Client: What is the target, and where does the binder sit?

Consultant: It is invasion associated locus B (IalB) protein from a Pseudomonadota bacterium, possibly just one domain. The site is mostly a face of strands, rich in aromatic side chains and bordered by charged ones.

Client: Here is the target: MKKIRMKTIAAITLAASLVAGAQAVAQETAKVLGTFKDWEVHSFQEGGAKVCNMFTRPTESEGDYSQRGDVYMFVTNRPVDGVKDEFSIQIGYSFKTEAPAYAIIGGRKFELFTQDDFAWLHQDKNQKALIRAMRGGSKITVEGISSRGTKTTDVFSLSGFSAAHNMISSACKP

And the starting design, a 71-residue minibinder: DDDDDDDKSYIEYIFGRHSSMYIYKKIKVERKGGLTEEEIDRYENVLEDMKERYPDKFRPRFDKLLRLLEQ

This is the structural model for those sequences.
Amino acid sequence: MKKIRMKTIAAITLAASLVAGAQAVAQETAKVLGTFKDWEVHSFQEGGAKVCNMFTRPTESEGDYSQRGDVYMFVTNRPVDGVKDEFSIQIGYSFKTEAPAYAIIGGRKFELFTQDDFAWLHQDKNQKALIRAMRGGSKITVEGISSRGTKTTDVFSLSGFSAAHNMISSACKP
Amino acid sequence: DDDDDDDKSYIEYIFGRHSSMYIYKKIKVERKGGLTEEEIDRYENVLEDMKERYPDKFRPRFDKLLRLLEQ
């Protein structure tokens, strides 16, 4: 049930703009910024705020799963929210409750917190270290455990990562 | 209904789902008291727009997030 938005309705105008607004809202909001080897980069509008997202799929996946949803790795800039280089994983299953996931690159292991089928790195100095390692690396591995106890390992290519990361840094400057 | 632009639907699905999980993280992990009134209003607008653009099977997730934003 929709609330009447008192702050929005204080604007007095606009019977004609309802029709025009509906048509403008119906336009697609995602825009391809480029494909950089294995990484795709898009921008889109999130409630009128520009967001840039770069993502890729695994090149290798291991685990004893009969069914698994889509698996993606993301790096995201949301300038309006002050978010830079947010690292996240869609793992394709529901994580075991309160179990961490891990990103492994260059002999370093980064702990990710999990909720449902997503994992994130906390935004702190570990985020800068992870992004720096990814710009200099060729692959990154993600380990997770499902709500049924199935362990998975997914390998992602970092081919094109630096170019894609430059694109989101430029297009969605904080 | 409208499947004549599969590339568009595909990207909107990926990013819509990603956006909903980002909002969920903001509410559940970063606690509601950390959101400004402007952020709450904006995330409500995002979620209402997603309810109109996405298949009905995603509506329970969007409605849950709206309830969490509204206290």

Consultant: The binder's first helix lies across those strands, with support from its second. All structures and binding effects here are computed, and none has been tested experimentally.

Client: What do p.Glu39Asp and p.Glu70Leu do together?

Consultant: They are predicted to leave binding about the same, so the start remains the best design so far. In the second helix, Asp39 keeps a negative charge near the target's Asp81, just as glutamate does. Position 70, in the third helix, makes no lasting contact either way.

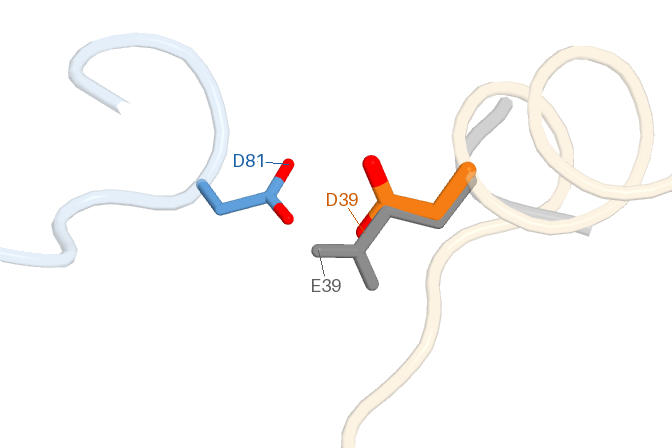
Position 39 with p.Glu39Asp near target Asp81, the old binder overlaid on the new pose; old side chains are gray, new ones orange and target residues blue. The close-ups each come from a single predicted structure, whose polar contacts are dashed; the text goes by what most predictions agree on, which may be fewer bonds.

Client: What about p.His18Asn, in the first helix?

Consultant: It is predicted to diminish binding. His18 nestles against the target's Phe74, Thr76 and Phe118 and hydrogen-bonds to Arg78 and Ser88. Asparagine retains only Phe74 and Arg78, and the binder moves. It may be too short to fill this spot.

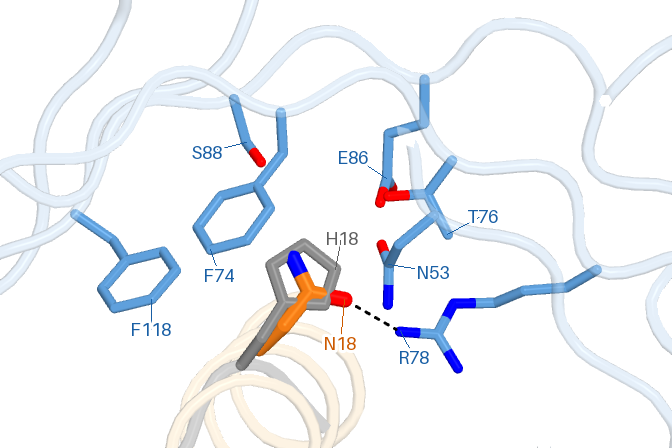
The p.His18Asn substitution among target Phe74, Thr76, Arg78, Ser88 and Phe118.

Client: And next door, p.Ser19Asp?

Consultant: This mutant is expected to diminish binding. Ser19 hydrogen-bonds to the target's Glu46. Aspartate gains a salt bridge to target Arg78, but replaces that hydrogen bond with a negative charge facing Glu46, and the repulsion probably outweighs the gain.

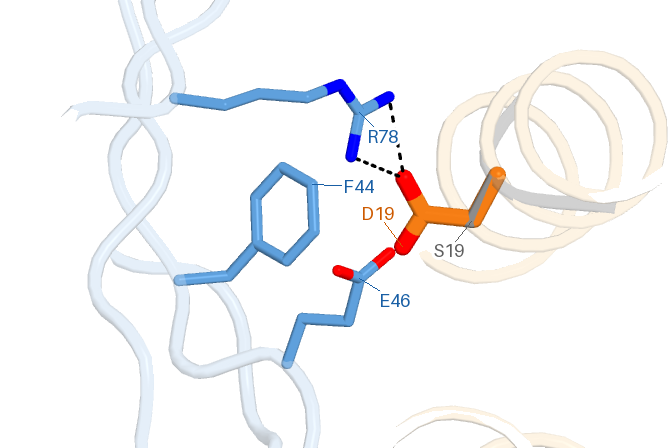
The p.Ser19Asp substitution with target Phe44, Glu46 and Arg78.

Client: How does p.Tyr22Glu with p.Tyr24Leu fare?

Consultant: The pair is predicted to diminish binding sharply. Further along the first helix, Tyr22 rests on the target's Arg78, Val83 and Glu86 and hydrogen-bonds to Asp81, while Tyr24 leans on Gln115. The mutant docks differently, with Glu22 at target Glu46 and Gly47, and Leu24 out of contact. Glutamate seems ill suited to tyrosine's acidic surroundings, but either substitution could be responsible.

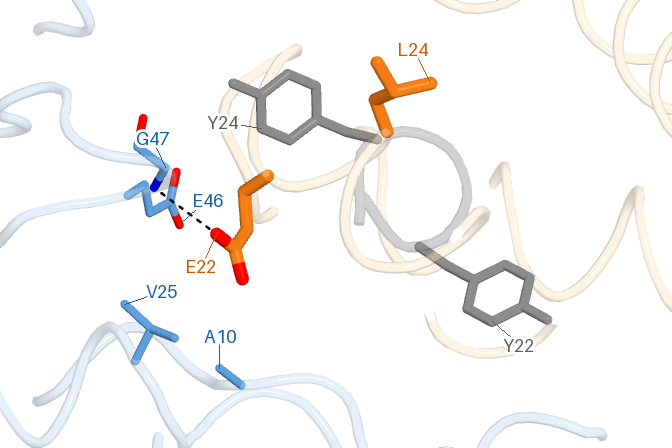
The p.Tyr22Glu and p.Tyr24Leu pair near target Glu46 and Gly47, the old binder overlaid on the new pose.

Client: What happens with p.Phe15Leu?

Consultant: Predicted binding is essentially unchanged, and Phe15 stays. From the first helix, its ring touches the target's His42, Phe44, Asn53, Phe55 and Phe74. Leucine gives up Phe55 and Phe74, so full coverage of this patch appears unnecessary.

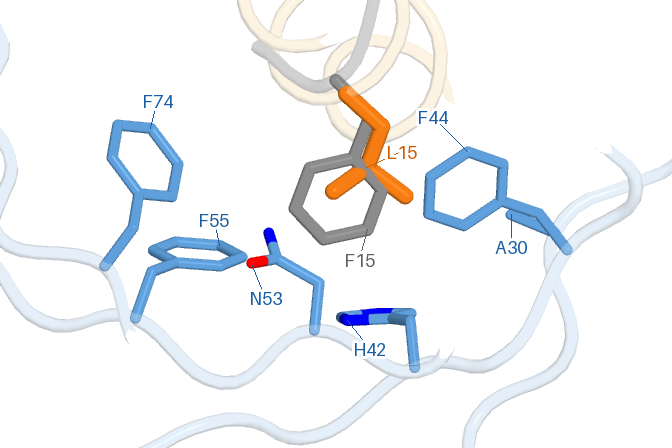
The p.Phe15Leu substitution amid target His42, Phe44, Asn53, Phe55 and Phe74.

Client: And its neighbor, with p.Ile14Met?

Consultant: No real change in binding is expected. Ile14 lies against the target's Tyr72 and Phe74. Methionine, also hydrophobic, keeps both and reaches Phe55, but that brings no clear benefit, so isoleucine is retained.

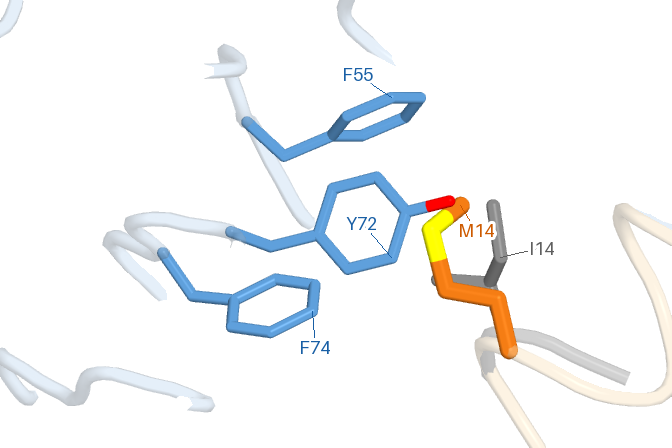
The p.Ile14Met substitution with target Phe55, Tyr72 and Phe74.

Client: Suppose p.Phe15Arg comes with p.Glu44Tyr?

Consultant: Modeled binding holds level, and neither is kept. Arg15 leaves most of the aromatic patch, still touching target Phe44 while forming a salt bridge and a backbone hydrogen bond with Glu28. Those polar links may offset the lost packing. Binder position 44, in the second helix, stays off the target.

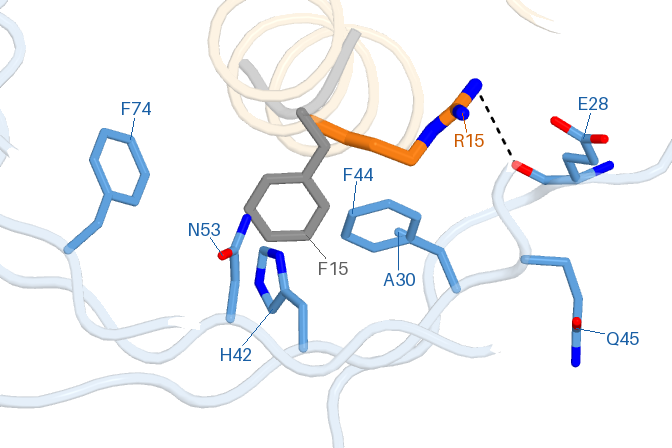
The p.Phe15Arg substitution with target Glu28, His42, Phe44 and Phe74.

Client: What of p.Arg17Tyr plus p.Met21Ile, both in the first helix?

Consultant: Together they are predicted to diminish binding. Arg17's salt bridge to the target's Asp117 becomes a hydrogen bond from tyrosine, which also touches Gln90 and Phe118. Ile21 keeps methionine's contact with target Phe118 but trades Asp116 for Trp120. Losing the charge pair may matter, although binder Arg61 picks up Asp117 and neither substitution is seen alone.

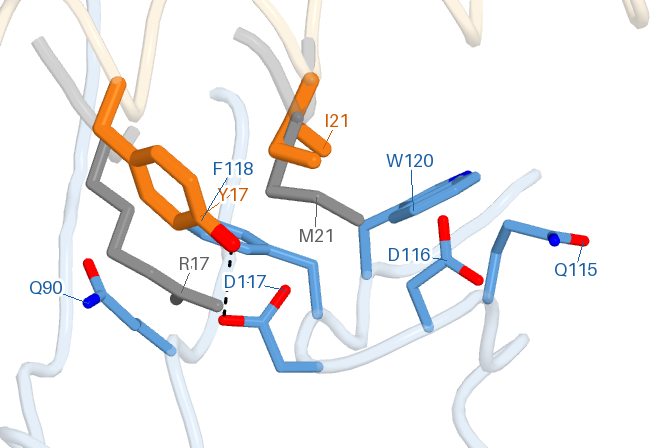
The p.Arg17Tyr and p.Met21Ile pair with target Gln90, Asp116, Asp117, Phe118 and Trp120.

Client: Back at position 18, what does p.His18Gln do?

Consultant: It is predicted to make little difference to binding, so histidine stays. Glutamine loses the bond to target Ser88, yet touches Phe74 and Phe118 and hydrogen-bonds to Thr76 and Arg78. Being longer than asparagine, it suggests that reaching Phe118 matters more than bonding to Ser88.

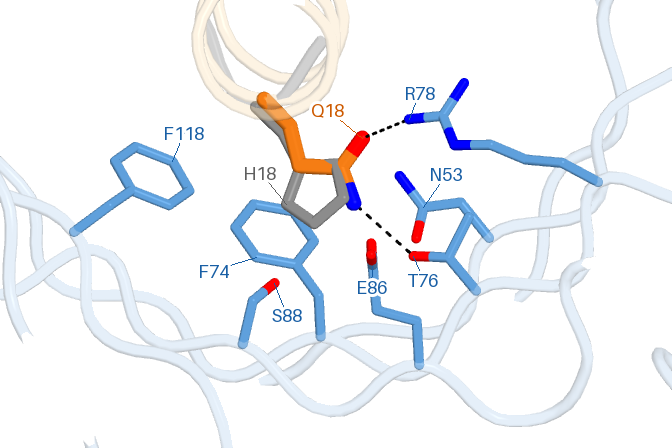
The p.His18Gln substitution among target Phe74, Thr76, Arg78, Ser88 and Phe118.

Client: And p.Tyr43Asn combined with p.Glu70Val?

Consultant: These are predicted to diminish binding greatly. The mutant has no reliable docking arrangement, so its contacts cannot be read. In the starting design, Tyr43 reaches from the second helix to hydrogen-bond with the target's Asp81, while Glu70 is off the interface. That makes the lost tyrosine the likelier cause, though the pair leaves it unproven.

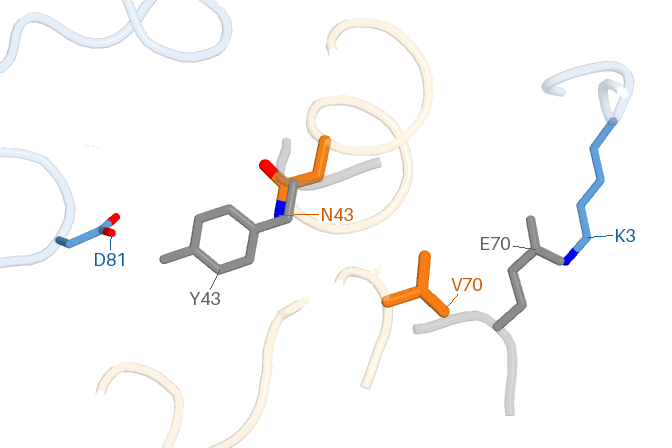
The p.Tyr43Asn and p.Glu70Val mutant overlaid on the earlier design's pose, with target Lys3 and Asp81.

Client: How about p.Glu48Leu, in the second helix?

Consultant: Binding is expected to stay much as it is, and the substitution is dropped. Glu48 has no consistent partner, and leucine only grazes the target's Val19, probably too lightly to count.

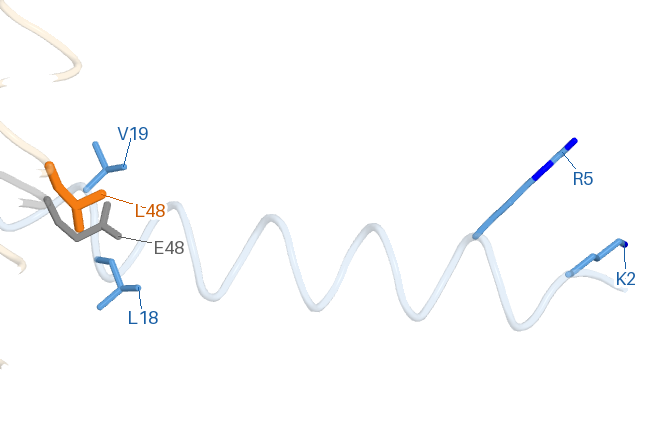
The p.Glu48Leu substitution near target Leu18 and Val19.

Client: What does p.Phe15Met give?

Consultant: The prediction for binding is flat, leaving the start as the best design so far. Methionine holds the target's Phe44, Asn53 and Phe55 and releases His42 and Phe74. Every side chain tried here touches Phe44, and the position otherwise looks forgiving.

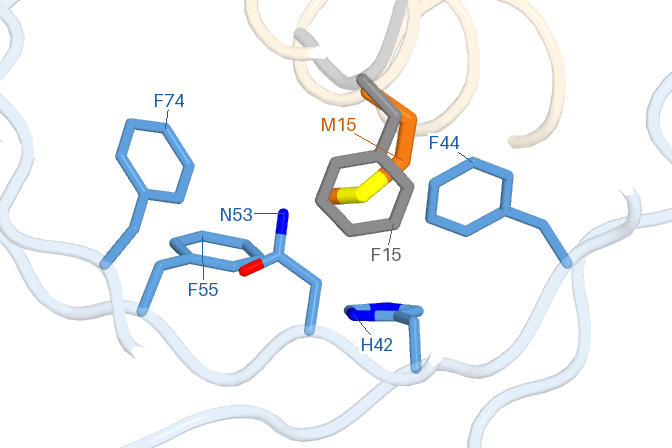
The p.Phe15Met substitution amid target His42, Phe44, Asn53, Phe55 and Phe74.

Client: And p.Tyr10Lys, early in the first helix?

Consultant: It is predicted to boost binding, and this mutant becomes the best design so far. Tyr10 hydrogen-bonds to the target's Arg57 and Tyr72. Lysine loses those bonds and puts a positive charge near Arg57, so the contacts do not explain the gain.

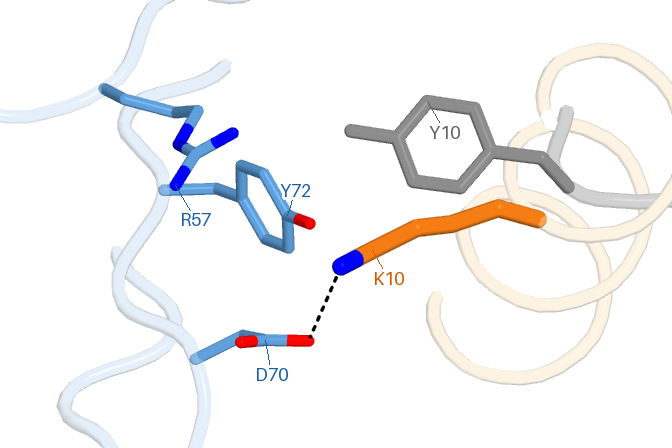
The p.Tyr10Lys substitution with target Arg57, Asp70 and Tyr72.

Client: With Lys10 in place, what does p.His18Asn do?

Consultant: Here too it is predicted to diminish binding, so His18 remains. Asparagine touches target Phe74 and hydrogen-bonds to Thr76 and Arg78, but loses histidine's contacts with Phe118 and Ser88, and the binder slips. Polar bonds apparently cannot make up for its short reach.

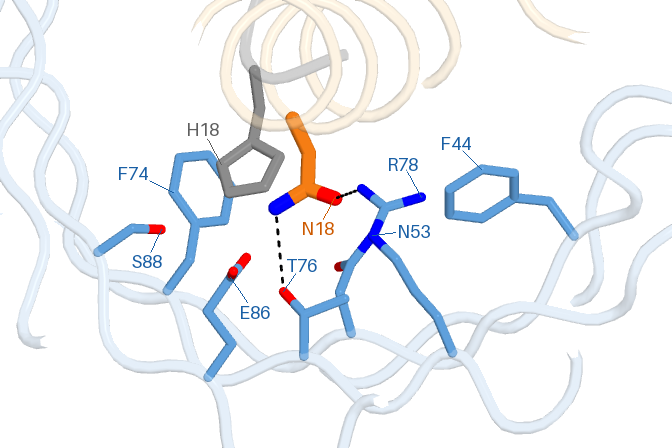
The p.His18Asn substitution with target Phe74, Thr76, Arg78 and Ser88.

Client: What about p.Lys8Glu with p.Arg59His?

Consultant: The pair is expected to boost binding, and joins Lys10 in the best design so far. Neither position 8, in the first helix, nor 59, in a loop, holds the target before or after. Elsewhere, binder Arg61 gains a salt bridge to target Asp116, Arg42 meets target Ala49, and binder Glu30 no longer sits near the like-charged Glu86. Met21 and Tyr22 lose touch with target Asp116 and Glu86, respectively. The benefit is presumably indirect and cannot be credited to either substitution alone.

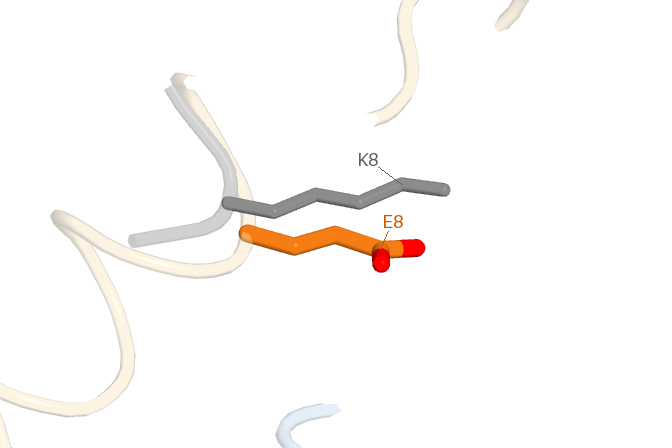
The p.Lys8Glu substitution, the old binder overlaid on the new pose, with no target residue near enough to draw.

Client: And p.Arg53Gln, in the second helix?

Consultant: Predicted binding hardly moves, so Arg53 stays. Arginine has no regular partner on the target, and glutamine merely brushes its Gln27.

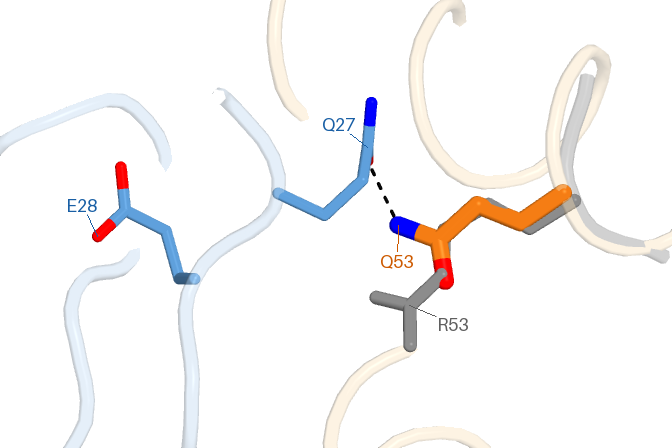
The p.Arg53Gln substitution near target Gln27 and Glu28.

Client: Which design comes out best overall?

Consultant: The one carrying p.Lys8Glu, p.Tyr10Lys and p.Arg59His. It is predicted to bind far better than the start, with a confidently modeled interface.

Its sequence is: DDDDDDDESKIEYIFGRHSSMYIYKKIKVERKGGLTEEEIDRYENVLEDMKERYPDKFHPRFDKLLRLLEQ

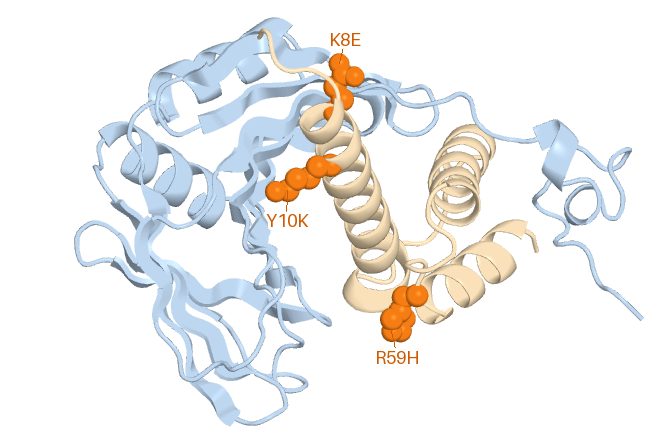
The final complex, target pale blue and binder pale orange, with side chains that differ from the start as orange spheres.

Client: So what does this target want from a binder?

Consultant: The predictions favor a helix laid across its aromatic face. Binder position 18 does best with a polar side chain long enough to reach target Phe118 while bonding to Arg78, meaning histidine or glutamine. Hydrophobic residues at 11, 14 and 15 cover the patch around target His42, Phe44, Phe55 and Phe74, with latitude at 14 and especially 15.

The target's acidic border is met by hydrogen-bond donors and positive charges: Ser19 at Glu46, Tyr22, Arg42 and Tyr43 at Asp81, Lys25 at Glu86, Arg17 at Asp117 and Arg61 at Asp116. Of these, only Ser19 is probed alone. Lys10, and Glu8 with His59, are favored for reasons the contacts leave unclear.

The predictions argue against asparagine at 18, aspartate at 19, and the paired replacements of Arg17 with Met21, Tyr22 with Tyr24, and Tyr43 with Glu70.